# Designing a minibinder against a RidA family protein

A lysine stood out at this site on a RidA family protein from Eubacteriales: it offered both a long hydrocarbon stem and a charged tip, between an acidic loop and small helical alanines. Our starting point against it was a 94-residue minibinder.

Target sequence: MAIRRFESNGRYSKVVEHNGILYISGQVCKDPSGDIKAQTAQTLERIEEALLKYGSDKEHMLSATVYIKDMALFKEMNSVYDAWVVKDNEPARACVEAKLASPSILVEISCIAAVK

Starting binder: SELLKEVERLLSSEVLERLYKLLPNATIRKVVIEDDNLYVILFDKKSPNWLAVVTFRKKGDGFDEMRLRFIKIKDVGVSGKKVDVKAVLKRVRS

Folding the sequences together gives this model.
Amino acid sequence: MAIRRFESNGRYSKVVEHNGILYISGQVCKDPSGDIKAQTAQTLERIEEALLKYGSDKEHMLSATVYIKDMALFKEMNSVYDAWVVKDNEPARACVEAKLASPSILVEISCIAAVK
Amino acid sequence: SELLKEVERLLSSEVLERLYKLLPNATIRKVVIEDDNLYVILFDKKSPNWLAVVTFRKKGDGFDEMRLRFIKIKDVGVSGKKVDVKAVLKRVRS
Repeated sequence: MAIRRFESNGRYSKVVEHNGILYISGQVCKDPSGDIKAQTAQTLERIEEALLKYGSDKEHMLSATVYIKDMALFKEMNSVYDAWVVKDNEPARACVEAKLASPSILVEISCIAAVK
Repeated sequence: SELLKEVERLLSSEVLERLYKLLPNATIRKVVIEDDNLYVILFDKKSPNWLAVVTFRKKGDGFDEMRLRFIKIKDVGVSGKKVDVKAVLKRVRS
């Protein structure tokens, strides 16, 4: 099966599809002026937008990797994530602390999903 | 407050506990029921440029199936403590 690459910018593709699997580049919030809950909600909205655009949805997520600036934010991030994720269709997940591209960015999420 | 008491009358204790866990420090600014949805509009001073909007769908005699959105205050024309409900709902539904 051919590899399909979408929204490429010379450095990376926002989405790569191969053999019915989507690889979604790490997403961050559009506006980092809010706290961890606002940033998490925005990030998940962008993940969901990408899933839907390319023939998937949050019920078909296979893996989510959460990069969080500070583990002190873990509980608040999860309060938003847990309300968003589909019960009984939760993806595999890792959450790790990482220094992100900008000091104002508190969370980044990358996702792997199956096409419907 | 009267808005908090209204929300407490509309939600089961289980659903209400999920709301408190999600936004424990936010203040309710408006409560709206429209088209079988309950919209709770909240402000959290930890995110002073944002409104949180928690939407519940009608389920039986109550509301469940909580969804959280954050709406930037300047995008809906809010001034002071006044909330433009129509503008907020338009953003949430888009």

All structures and effects here were computed, with a structure prediction, not an experiment, deciding each outcome.

That lysine was target Lys37. Binder Phe70, on the fourth strand, lay against it and target Ala38 and Ala41. Along the same strand, Arg67, Arg69 and Lys72 formed salt bridges to target Glu48, Glu45 and Asp31, respectively.

## 1. Leu22 to Val, Ser47 to Asn, Leu68 to Val

Together, these mutations increased predicted affinity and were kept. On the second helix, Val22 preserved a backbone hydrogen bond to target Lys37 but leaned on target Ser79 instead of Val80. In a loop, Asn47 retained serine's hydrogen bonds to target Asp35 and added packing. On the fourth strand, Val68 gave up packing on target Val80 and grazed Ala41. No single mutation could be credited.

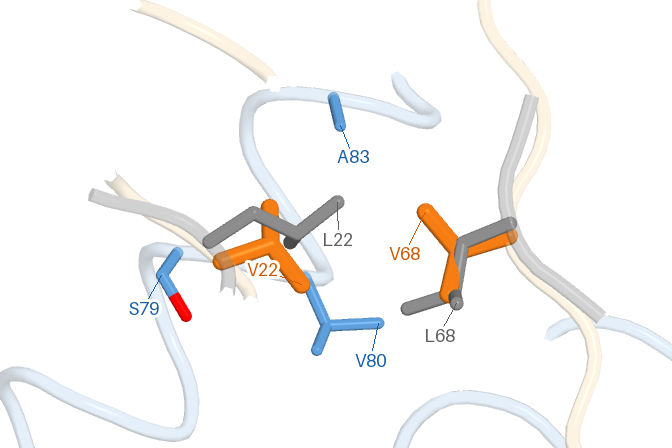
Leu22 to Val and Leu68 to Val, with old side chains gray, new ones orange, and target Ser79, Val80 and Ala83 blue. Dashes in these pictures mark polar contacts in a single prediction; the discussion ignores those that don't recur across predictions.

## 2. Phe70 to Tyr

Predicted affinity decreased sharply with Phe70 to Tyr. Phenylalanine had covered target Lys37, Ala38 and Ala41, whereas the variant could not be placed reliably. Tyrosine's extra hydroxyl may have lacked room or a partner on this nonpolar patch.

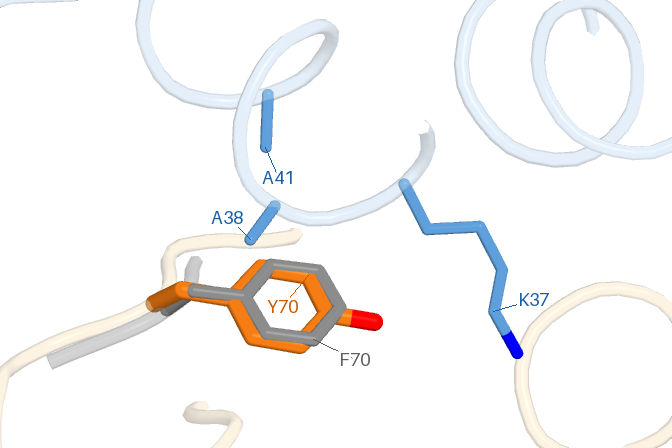
Phe70 to Tyr beside target Lys37, Ala38 and Ala41.

## 3. Asn47 to Asp, Phe70 to Met

This pair was predicted to be strongly deleterious, and no dependable binding geometry emerged. Aspartate put a negative charge where asparagine had hydrogen-bonded to target Asp35, while methionine removed the ring over the target alanines. Either could have been responsible.

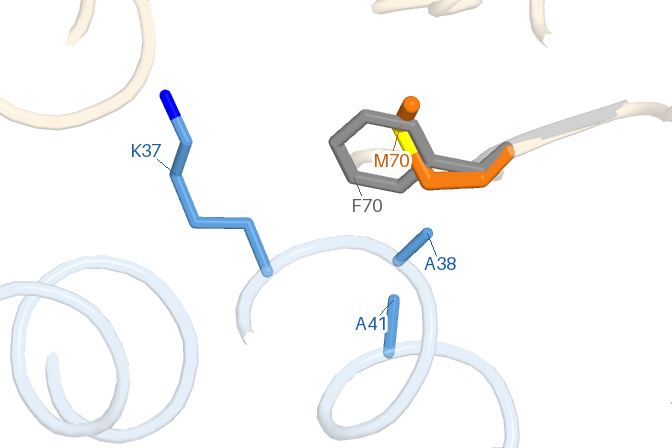
Phe70 to Met, overlaid on the earlier pose, with target Lys37, Ala38 and Ala41.

## 4. Phe70 to Met

Alone, Phe70 to Met also greatly decreased predicted affinity, leaving the binder's position uncertain. Hydrophobicity was apparently not enough: a flexible chain probably covered the patch less well than a flat ring.

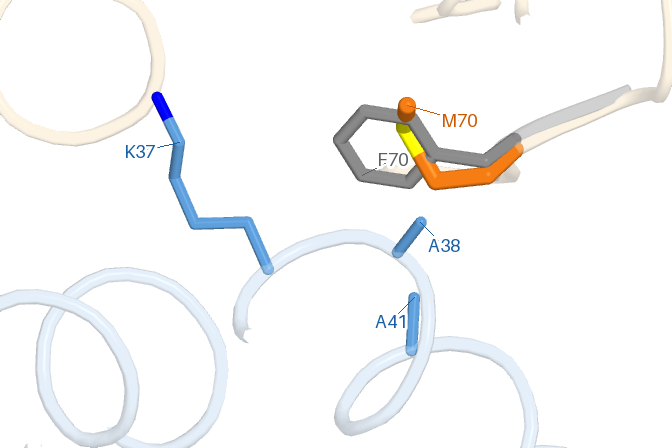
Target Lys37, Ala38 and Ala41 around Phe70 to Met, set onto the earlier pose.

## 5. Lys46 to Ser, Met66 to Asp, Phe70 to Tyr

A large decrease in predicted affinity followed these three mutations, with no trustworthy pose. Binder Lys46, in a loop, had lacked a stable contact, and Met66, on the fourth strand, had only brushed target Ala83. After step 2, tyrosine was the likeliest cause, so the other two could not be judged.

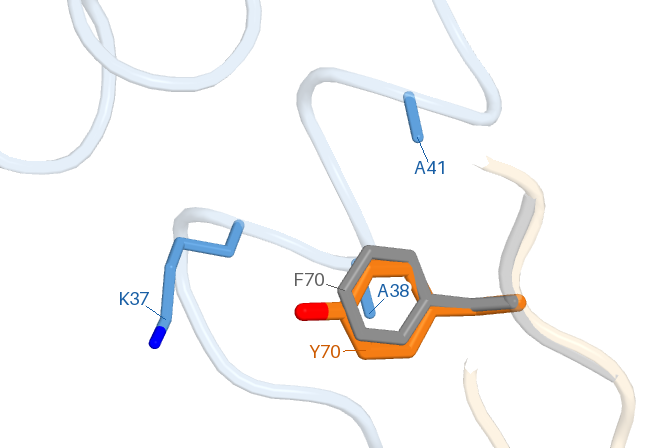
Phe70 to Tyr, superposed on the earlier pose, near target Lys37, Ala38 and Ala41.

## 6. Val22 to Lys, Leu23 to Gly, Lys72 to Gln

The combination was predicted to be highly deleterious, and the complex became uncertain. Lysine brought positive charge near target Lys37, glycine may have loosened the loop after the binder's second helix, and glutamine could not sustain the salt bridge to target Asp31. These possibilities were not separated.

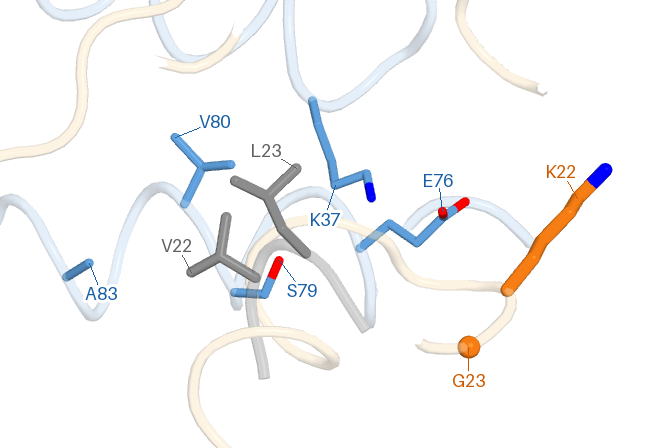
Val22 to Lys and Leu23 to Gly on the earlier pose, with target Lys37, Glu76, Ser79, Val80 and Ala83.

## 7. Asp44 to Glu

Asp44 to Glu greatly increased predicted affinity, giving a new best design so far. Both acids at this loop position formed a salt bridge to target Lys37, though glutamate also approached the like-charged target Asp35. Binder Lys46 gained a salt bridge to target Glu76 while nearing Lys37, and binder Asn47 and Trp50 each lost a hydrogen bond, to target Asp35 and Ser33. The extra methylene perhaps let the loop pair its charges more comfortably.

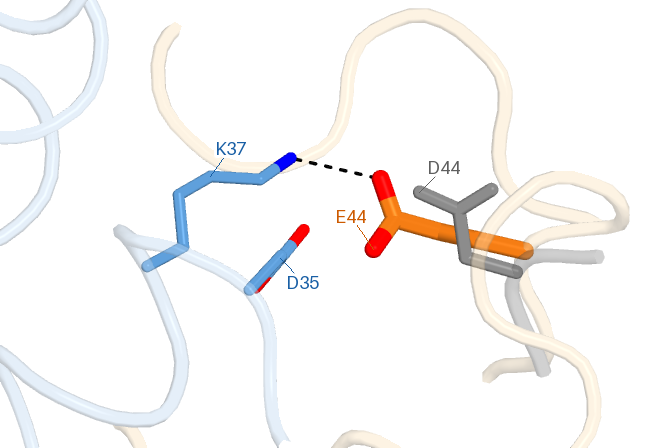
Asp44 to Glu with target Asp35 and Lys37.

## 8. Glu44 to Gln

With Glu44 to Gln, predicted affinity decreased steeply. The salt bridge to target Lys37 became a hydrogen bond. Since the two side chains were similar in size, the charge seemed to matter, outweighing any repulsion from target Asp35.

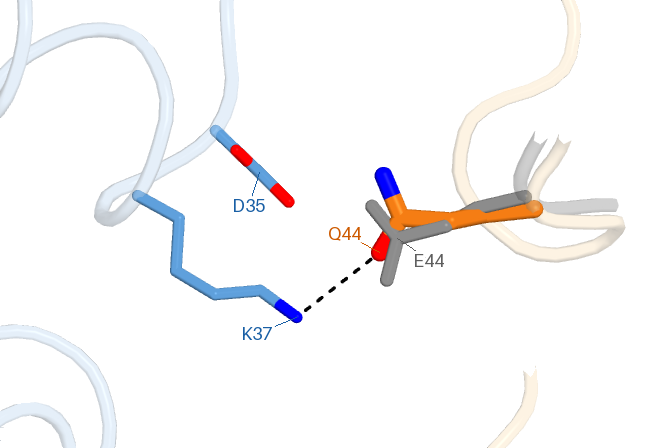
Glu44 to Gln beside target Asp35 and Lys37.

## 9. Glu65 to Ile, Met66 to Asp

These fourth-strand mutations were predicted to be beneficial, and both were carried forward. Glu65 had had no steady partner, whereas Ile65 rested on target Ala83. Asp66 traded methionine's faint touch on that alanine for a salt bridge and backbone hydrogen bond to target Lys58. Plausibly, both positions now matched their surroundings, though neither was tested alone.

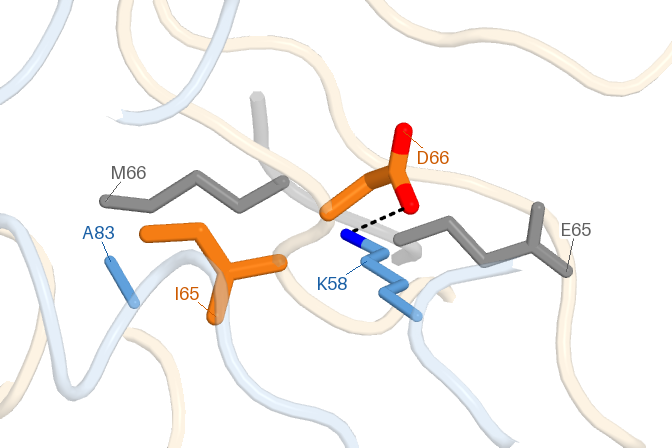
Glu65 to Ile and Met66 to Asp with target Lys58 and Ala83.

## 10. Glu44 to Leu, Arg67 to Lys, Phe70 to Leu

Predicted affinity decreased heavily for this trio, which yielded no reliable pose. Leu44 could not pair with the charge of target Lys37, Leu70 lacked the ring, and Lys67 shortened the partner of target Glu48. Earlier steps made the first two the stronger suspects.

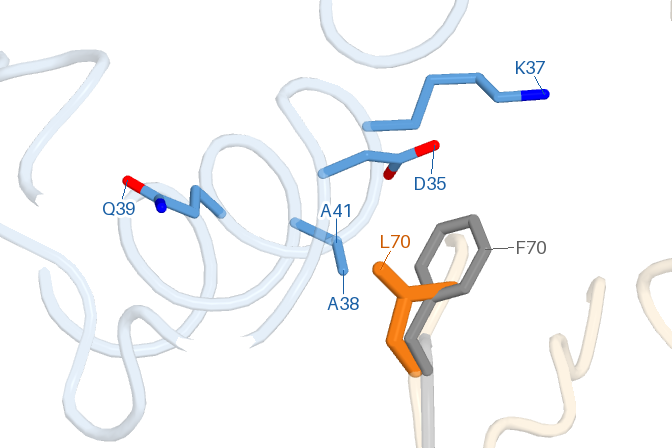
Phe70 to Leu, placed on the earlier pose, among target Asp35, Lys37, Ala38, Gln39 and Ala41.

## 11. Asn47 to Tyr

Asn47 to Tyr was predicted to be deleterious. The ring lay against target Asp35 without asparagine's hydrogen bond, and binder Lys46 lost its bridge to target Glu76. The added bulk may have shifted the loop, at a cost that relief of nearby repulsions did not repay.

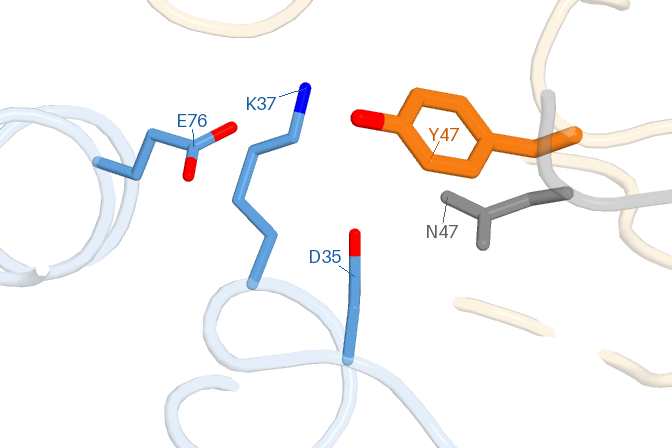
Asn47 to Tyr near target Asp35, Lys37 and Glu76.

## 12. Lys46 to Tyr, Lys72 to Arg

This pair decreased predicted affinity. Tyr46 made no lasting contact, forfeiting the bridge to target Glu76, while Arg72 kept lysine's salt bridge to target Asp31 and hydrogen bond to Ser33. The contacts pointed toward position 46, without clearing arginine.

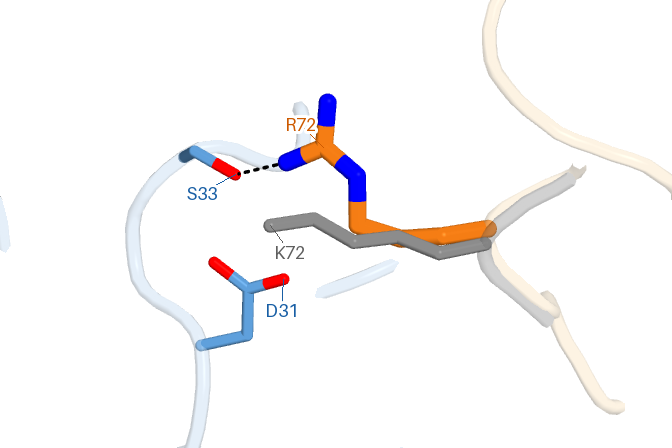
Lys72 to Arg with target Asp31 and Ser33.

## 13. Lys46 to Arg

Lys46 to Arg was predicted to be neutral, so lysine stayed. Arginine held the bridge to target Glu76 and added one to Asp35, while remaining near target Lys37. Either positive side chain seemed adequate.

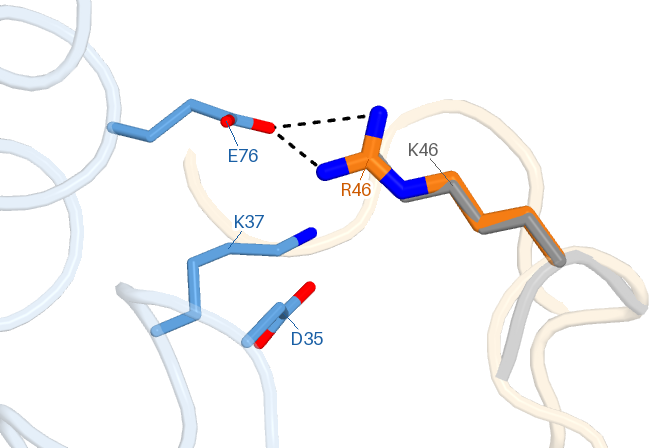
Lys46 to Arg among target Asp35, Lys37 and Glu76.

## 14. Ile65 to Phe, Lys72 to Arg

These two mutations brought a large decrease in predicted affinity. Phe65 still met target Ala83, and Arg72 kept its polar contacts while adding packing on target Asp31. Binder Asp66, however, lost its links to target Lys58. The larger ring may have displaced that end of the strand, though its effect was not isolated.

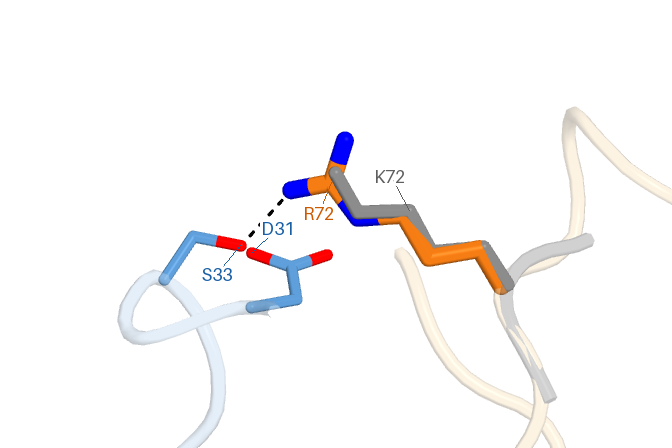
Target Asp31 and Ser33 beside Lys72 to Arg.

## 15. Asp66 to Gln, Arg69 to His

Predicted affinity was essentially unchanged by this pair, which was not kept. Gln66 retained only the backbone hydrogen bond to target Lys58, His69 scarcely reached target Glu45, and binder Trp50 slipped off target Asp31. The lost salt bridges thus appeared dispensable.

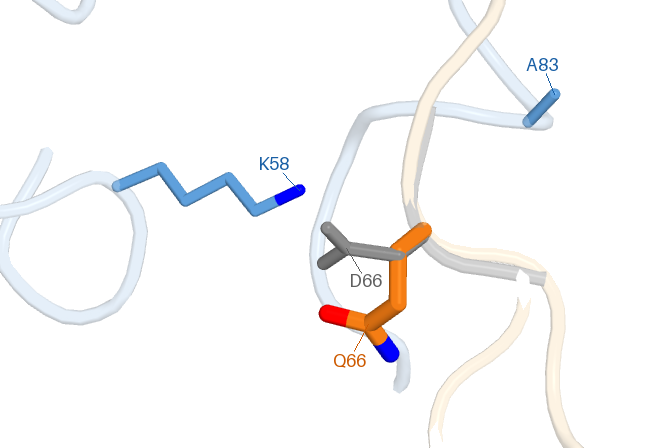
Asp66 to Gln with target Lys58 and Ala83.

## 16. Val68 to Thr

Val68 to Thr was predicted to be strongly deleterious. Valine had lightly touched target Ala41, Val80 and Ala83, and threonine grazed only Ala41. Such faint contacts hardly explained so large an effect, though burying a hydroxyl among nonpolar groups might have.

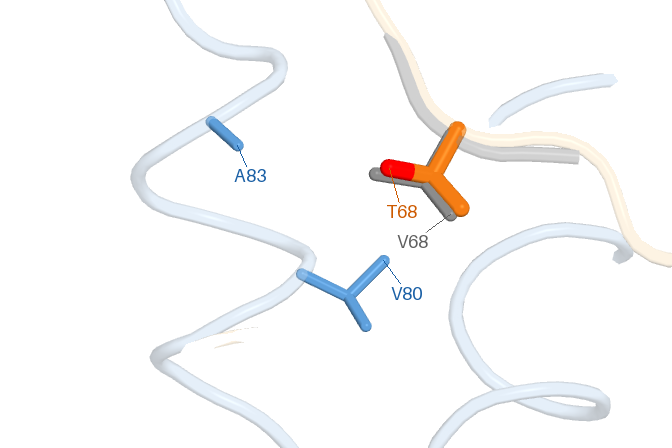
Val68 to Thr near target Val80 and Ala83.

## 17. Lys21 to Ile

Lys21 to Ile left predicted affinity about the same and was not adopted. Both residues merely skimmed target Ser79 from the second helix, suggesting a peripheral position.

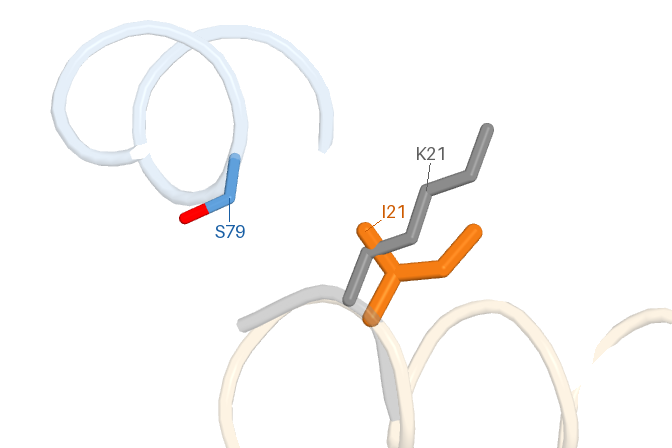
Lys21 to Ile beside target Ser79.

## 18. Arg18 to Val, Glu44 to Lys, Lys72 to Ile

Together these mutations sharply decreased predicted affinity, and no convincing arrangement remained. Arg18, on the second helix, had only grazed target Asp82. The likelier costs were the reversed charge facing target Lys37 and the removal of lysine's bonds to target Asp31 and Ser33.

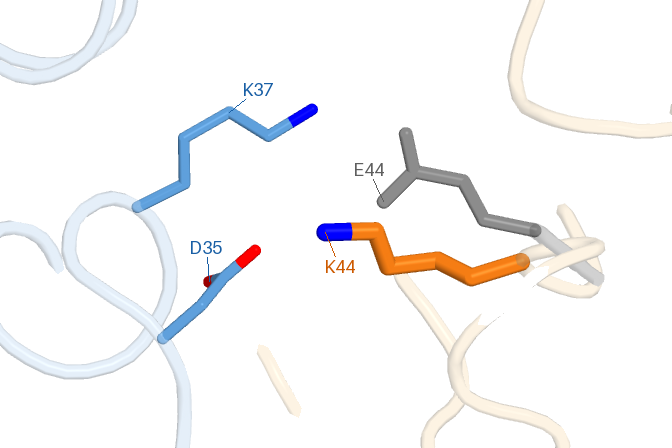
Glu44 to Lys, overlaid on the earlier pose, with target Asp35 and Lys37.

## 19. Leu23 to Phe

Predicted affinity increased with Leu23 to Phe, which joined the best design so far. Both side chains at this loop position only brushed target Lys37, although binder Lys72 gained packing on target Asp31. The contacts did not clearly explain the gain.

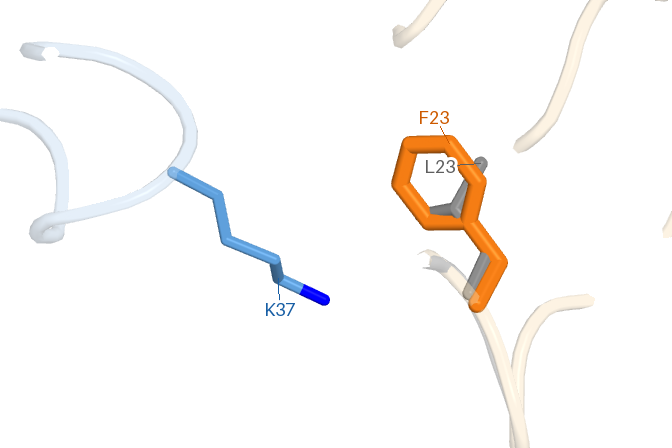
Leu23 to Phe near target Lys37.

## What this target wanted

The overall best design combined steps 1, 7, 9 and 19, carrying Val22, Phe23, Glu44, Asn47, Ile65, Asp66 and Val68. Its interface was confidently modelled, and its predicted affinity far exceeded that of the start.

Final binder: SELLKEVERLLSSEVLERLYKVFPNATIRKVVIEDDNLYVILFEKKNPNWLAVVTFRKKGDGFDIDRVRFIKIKDVGVSGKKVDVKAVLKRVRS

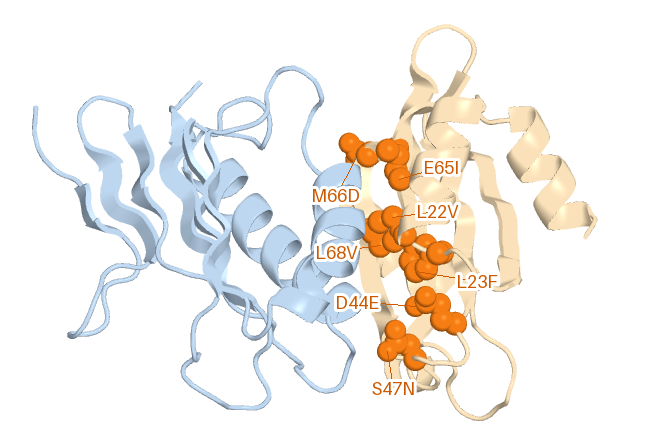
The final complex, with the target pale blue, the binder pale orange and side chains differing from the start as orange spheres.

Above all, the predictions favored binder Phe70 over target Lys37, Ala38 and Ala41, nonpolar Val68 nearby, and Glu44 paired with the charged tip of that lysine. They also favored binder Phe23, Asn47 against target Asp35 and, apparently, lysine or arginine at 46 facing target Glu76. Binder Val22, Ile65 and Asp66 were supported only in combination, and Lys72, the partner of target Asp31, was never changed alone.

The predictions argued against replacing the binder's phenyl ring at 70, removing the negative charge at 44, adding polarity at 68, or placing a large aromatic at 47 and perhaps 65. Positions 21, 66 and 69 appeared more forgiving.